Substitutions in an antibody Fv against an archaeal cyclophilin-like protein

The binder covered a patch of strands, loops and a stretch of helix on a cyclophilin TM1367-like domain-containing protein from a Thermoproteota archaeon. This surface mixed glutamates and basic side chains with a histidine and several aliphatic residues. All structures and binding effects here were model predictions, and experiments might show otherwise.

Target sequence: MLEGVGEYTIKMRTKSGTIKILLTRHLSPITVERLHKSVPLSGLTIKTKDLLYISVNLEGRLERPLRRLKKGQLAFSPANKSIIIALEDLDIDFPVTPLGEVIEGMEVLTSLGTGEKVVLFN

Starting Fv: VH: EVQLVESGGGLVQPGRSLRLSCTTSGFTFHYFYMSWFRQAPGKGLEWVGFIRGKADGGTAEYAAFVKGRFTISRDDSRSIAYLQMTSLKPEDTAVYYCSRLDRIYKLHLYWGQGTLVTVSS VL: DILMTQTPLSLSVTPGQPASISCKSSQSLLSSDGQSLLYWYLQKPGQSPQLLIYEASYRISGVPERFSGSGSGTDFTLKIRRVEAEDVGVYYCMQALQLPFTFGQGTKVEIK

Numbering is sequential along each chain, with binder residues marked heavy or light. Each variant was built on, and compared with, the best design so far, called the template.

At the start, heavy CDR-H1 lay against target Leu22, Glu101, Ile103 and Glu104, while CDR-H3 reached target Glu7, His26, Leu27, Gln73 and Glu101. Light CDR-L1 paired with target Arg68 and Lys70, and the CDR-L2 region met target Arg25, His26 and Arg64.

The first variant carried heavy Phe32Val in CDR-H1, where the ring had packed on target Leu22. With valine introduced, predicted affinity fell sharply. Valine made no lasting contact, and light Asp33 lost its salt bridge to target Lys70, although heavy Arg103 gained one to target Glu101. The large ring may have supported the neighbouring loops as well as touching the target. The starting design remained the template.

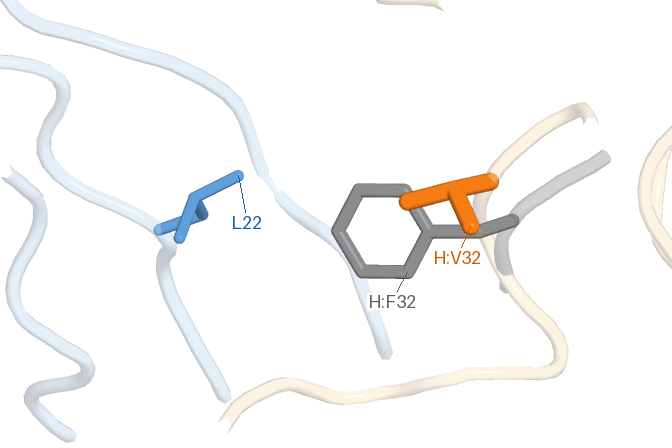
Heavy Phe32Val beside target Leu22, with the old side chain in gray, the new one in orange and target residues in blue. In every panel, a dashed line is a polar contact in that particular model; the text follows the consensus of the predictions, so the two can differ.

Light Ser32Asp changed a CDR-L1 residue that had no stable contact with the target. The substitution enhanced predicted affinity. The aspartate only grazed target Arg68, while heavy Tyr105 gained packing on target Gly100 and Glu101. Extra negative charge probably suited the basic loop bearing target Arg68 and Lys70, even without a settled salt bridge. This variant became the template.

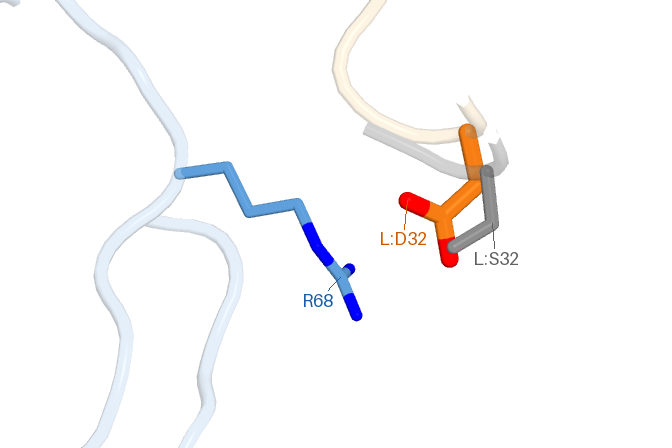
Light Ser32Asp with target Arg68.

Next came heavy Leu107Ser in CDR-H3, where leucine had just brushed target Thr24. Predicted affinity worsened. Serine did not hold any contact, and heavy Tyr105 lost packing on target Gln73 and Gly100. A bulky side chain here may have helped position the loop. Leucine was retained.

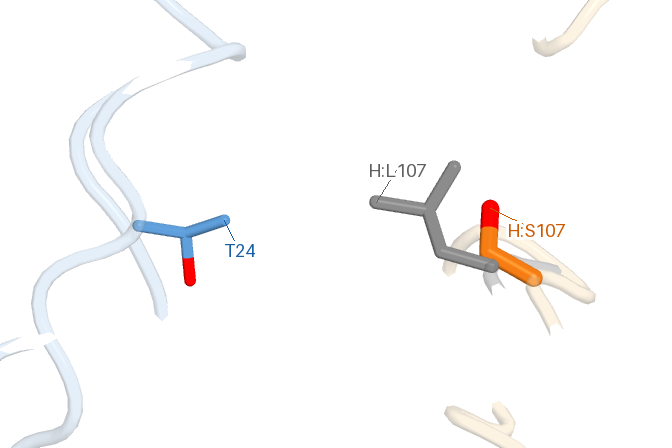
Heavy Leu107Ser with target Thr24.

Light Ile60Val in CDR-L2 was paired with light Ala96His in CDR-L3. The isoleucine had packed on target His26, and the alanine had no regular target contact. With both introduced, computed affinity fell. Valine still packed on target His26 and the new histidine stayed off the target, so the contacts did not explain the loss. Neither substitution was kept.

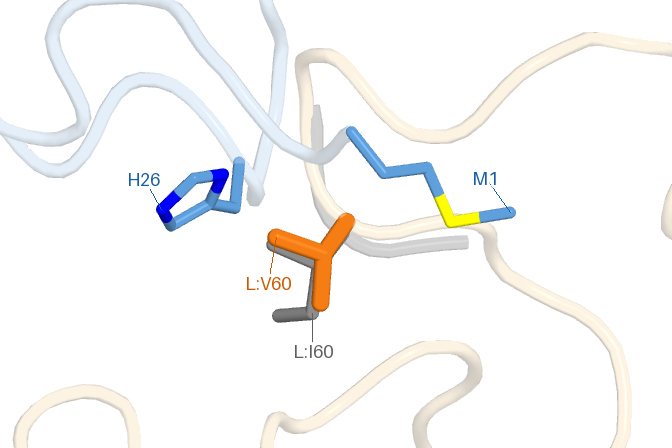
Light Ile60Val with target Met1 and His26.

Another variant combined heavy Tyr105Lys, heavy Tyr110Glu and light Asp33Phe. In CDR-H3, Tyr105 had packed on target Leu27, Gln73, Gly100 and Glu101, hydrogen bonding to Gln73 and the Gly100 backbone, and Tyr110 had packed on and hydrogen bonded to target Glu7. In CDR-L1, Asp33 had formed salt bridges with target Arg68 and Lys70. The set greatly reduced predicted affinity, and the binder could not be placed reliably. Lost aromatic packing, lost salt bridges and an acid introduced near target Glu7 were all plausible causes that could not be separated. The template stood.

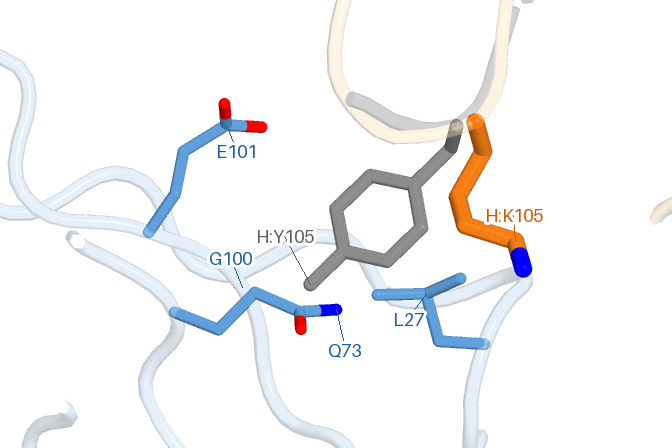
Heavy Tyr105Lys, laid onto the earlier design's pose, with target Leu27, Gln73, Gly100 and Glu101.

Heavy Ile104Leu altered the branching of a CDR-H3 residue that had packed on target Glu101. Modelled affinity worsened. Leucine reached further, adding packing on target Lys70 and Gln73 and a hydrogen bond from its backbone to Lys70. However, heavy Tyr105 lost its packing on target Gln73 and its bond to the Gly100 backbone, and heavy Thr28 came off target Glu104. In this setting the local gains apparently did not cover the losses elsewhere, and the template was unchanged.

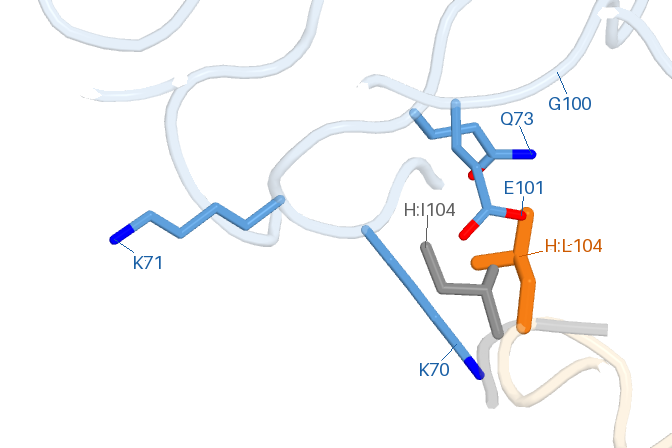
Heavy Ile104Leu with target Lys70, Lys71, Gln73, Gly100 and Glu101.

Heavy Tyr31Phe, heavy Tyr105Thr and light Tyr54Phe were then made together. Heavy Tyr31 in CDR-H1 had hydrogen bonded to target Glu101 and packed on Glu101 and Ile103, while heavy Tyr105 had spanned target Leu27, Gln73, Gly100 and Glu101. Light Tyr54, a framework residue, had packed on target His26 and hydrogen bonded to its backbone and to Arg64. With the three tyrosines replaced, predicted affinity dropped steeply. Both phenylalanines kept their packing but, lacking hydroxyls, lost the hydrogen bonds, and threonine scarcely reached target Leu27. Either kind of loss could have been responsible. The tyrosines stayed.

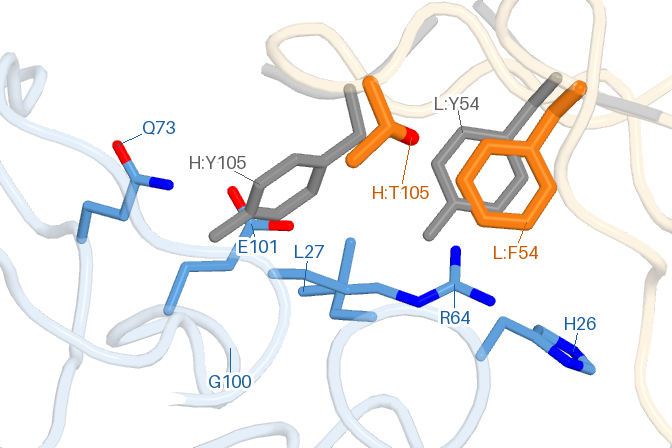
Heavy Tyr105Thr and light Tyr54Phe with target His26, Leu27, Arg64, Gln73, Gly100 and Glu101.

Heavy Arg100Trp in CDR-H3 was combined with light Arg59Tyr and Ser61Tyr in CDR-L2. Heavy Arg100 had formed a salt bridge with target Glu7, light Arg59 had skimmed target His26 and Arg64, and light Ser61 had packed on and hydrogen bonded to His26. These substitutions strongly reduced predicted affinity. Tryptophan packed on target Glu7 without balancing its charge, and light Tyr59 made no steady contact. Light Tyr61 spread over target Arg25, His26 and Pro29 but hydrogen bonded only through its backbone. Aromatic bulk seemed a poor exchange for polar pairing, and none of the three was adopted.

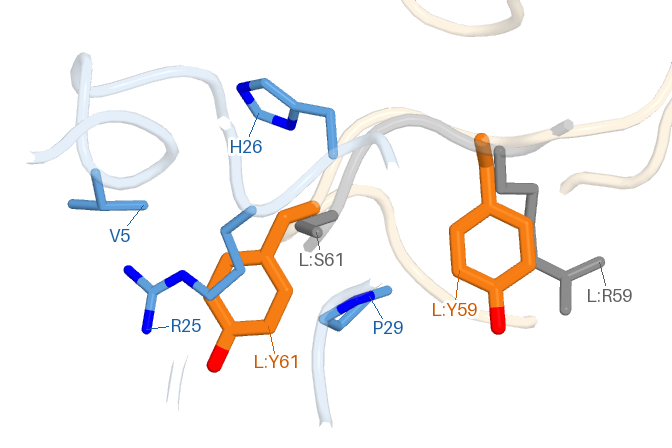
Light Ser61Tyr and Arg59Tyr with target Val5, Arg25, His26 and Pro29.

Heavy Ile104Leu was tried again, now with light Gln35Arg in CDR-L1. The isoleucine had packed on target Glu101, and the glutamine had no persistent contact. Predicted affinity improved. Leucine packed on target Lys70, Gly72, Gln73 and Glu101, while arginine hydrogen bonded to the backbone of target Arg64 and Pro65 and packed on Leu66. Light Asp32 took over the salt bridge to target Arg68 as light Asp33 lost its own, and heavy Asp102 came close to the like charge of target Glu7. Since leucine alone had done worse on the same template, arginine made the difference, perhaps by reaching backbone carbonyls, though it was never tested without leucine. Both substitutions entered the template.

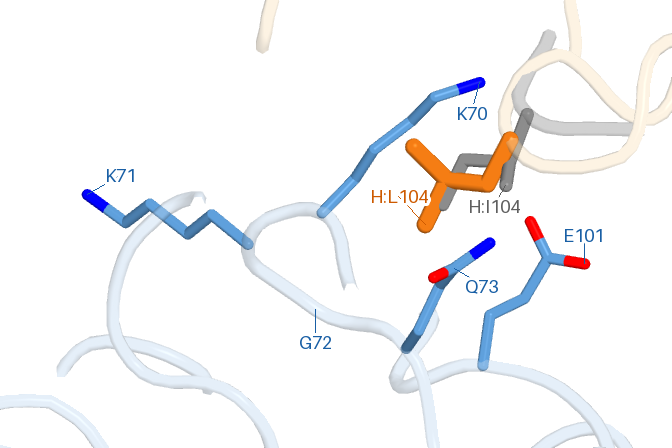
Heavy Ile104Leu with target Lys70, Lys71, Gly72, Gln73 and Glu101.

Heavy Phe32Met was paired with light Arg59Pro. The phenylalanine had packed on target Leu22, and the arginine's backbone had hydrogen bonded to target Arg64. With the pair introduced, computed affinity fell markedly. Each new residue only grazed the old partner, and heavy Leu104 lost its hydrogen bond to target Gln73. Methionine may have been too flexible to replace the ring, and proline, with no backbone NH, may have disturbed CDR-L2. The template was kept.

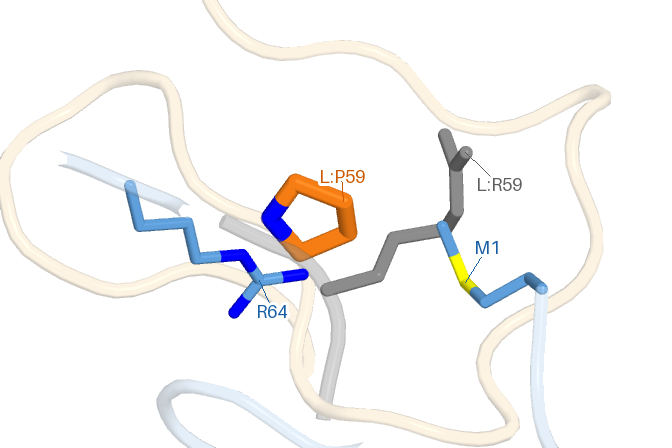
Light Arg59Pro with target Met1 and Arg64.

Heavy Phe27Pro changed a CDR-H1 residue with only marginal contact to target Glu7. The substitution greatly reduced predicted affinity. Proline made no stable contact, and the adjacent heavy Thr28 lost its packing on target Glu104. So little direct contact was at stake that a change in loop shape was the likelier cause; phenylalanine here commonly anchors CDR-H1 to the body of the domain. It was left in place.

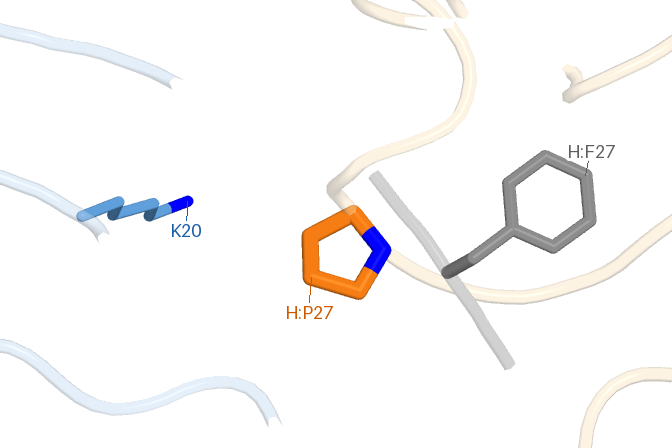
Heavy Phe27Pro with target Lys20, the old binder laid onto the new pose.

Heavy Leu104Pro replaced the residue that had packed on target Lys70, Gly72, Gln73 and Glu101 and hydrogen bonded to Gln73 through its backbone. Predicted affinity worsened severely, and no dependable binding pose emerged. Proline probably constrained CDR-H3 while removing the reach that either isoleucine or leucine provided. Leucine remained.

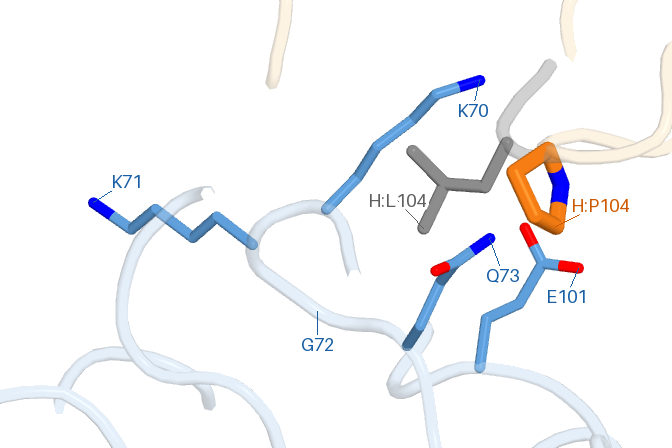
Heavy Leu104Pro, laid onto the earlier design's pose, with target Lys70, Lys71, Gly72, Gln73 and Glu101.

Light Asp32Asn, Tyr58Leu and Ser61Asp formed another variant. Asp32 had made a salt bridge with target Arg68, Tyr58 in CDR-L2 had packed on target Arg64, and Ser61 had hydrogen bonded to target Arg25 and His26. With these introduced, modelled affinity fell a long way and the binder shifted on the target. Asparagine lost hold of target Arg68, and leucine hardly touched Arg64. Light Asp61 gained a salt bridge to target Arg25 but no longer bonded to His26. The new ion pair apparently could not offset the combined losses, and the template stood.

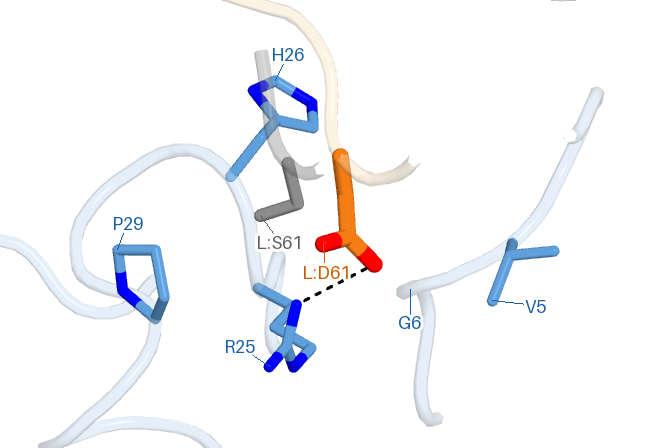
Light Ser61Asp with target Val5, Gly6, Arg25, His26 and Pro29.

Heavy Asp102Gly and Leu107Tyr in CDR-H3 were combined with light Phe101Asn in CDR-L3. The aspartate had sat near target Glu7 and Glu101, the leucine had brushed target Thr24 and Leu27, and the phenylalanine had no steady target contact. The substitutions enhanced predicted affinity. Tyrosine packed on and hydrogen bonded to target His26, while neither glycine nor asparagine engaged the target. Relief of charge repulsion and the new His26 contact were both plausible reasons, but no substitution was isolated. The gain came even though heavy Phe32 left target Leu22 and light Arg35 sat near the like charge of target Lys70. All three were carried forward.

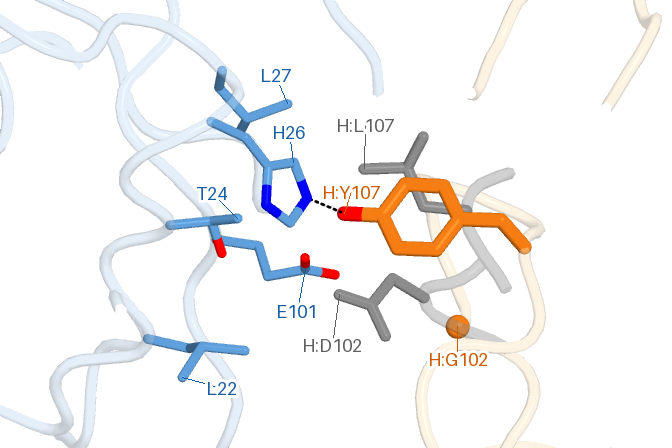
Heavy Leu107Tyr and Asp102Gly with target Leu22, Thr24, His26, Leu27 and Glu101.

That variant was the best overall, with a confidently modelled interface and predicted binding far better than at the start. It carried heavy Asp102Gly, Ile104Leu and Leu107Tyr, and light Ser32Asp, Gln35Arg and Phe101Asn.

Final Fv: VH: EVQLVESGGGLVQPGRSLRLSCTTSGFTFHYFYMSWFRQAPGKGLEWVGFIRGKADGGTAEYAAFVKGRFTISRDDSRSIAYLQMTSLKPEDTAVYYCSRLGRLYKYHLYWGQGTLVTVSS VL: DILMTQTPLSLSVTPGQPASISCKSSQSLLSDDGRSLLYWYLQKPGQSPQLLIYEASYRISGVPERFSGSGSGTDFTLKIRRVEAEDVGVYYCMQALQLPNTFGQGTKVEIK

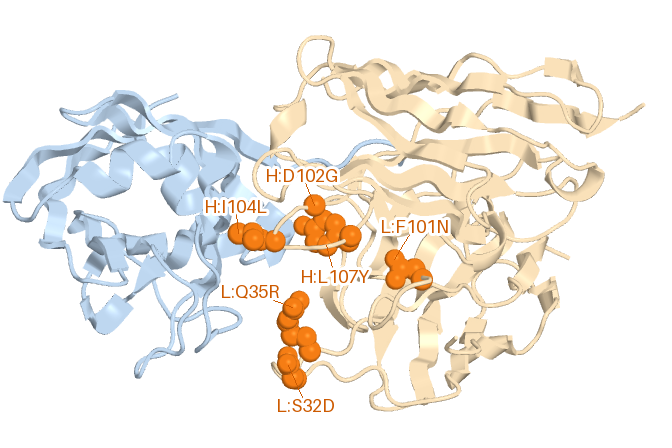
The whole final complex, with the target in pale blue, the binder in pale orange and side chains that differ from the start as orange spheres.

The predictions favored an interface that surrounded target His26 with heavy Tyr107 and Leu109 and light Tyr54 and Ile60, with the small, polar light Ser61 alongside. They favored arginine at heavy 100 and tyrosine at heavy 110 against target Glu7, and tyrosines at heavy 31 and 105 for packing and hydrogen bonding around Glu101 and Gln73. Heavy Thr28 and His30 covered target Glu104, and light Tyr58 lay on Arg64. An acid at light 32 suited the region near target Arg68, and leucine at heavy 104 helped only in company with arginine at light 35, although neither light residue kept its earlier pairing in the final model. Much of this rested on grouped substitutions, so individual preferences remained tentative.

The predictions also favored keeping heavy Phe27 and Phe32, probably for loop support, and a large side chain at heavy 107. They argued against proline at heavy 27 or 104 and, less firmly, against acids facing target Glu7 or giving up hydrogen bonds and salt bridges for packing alone.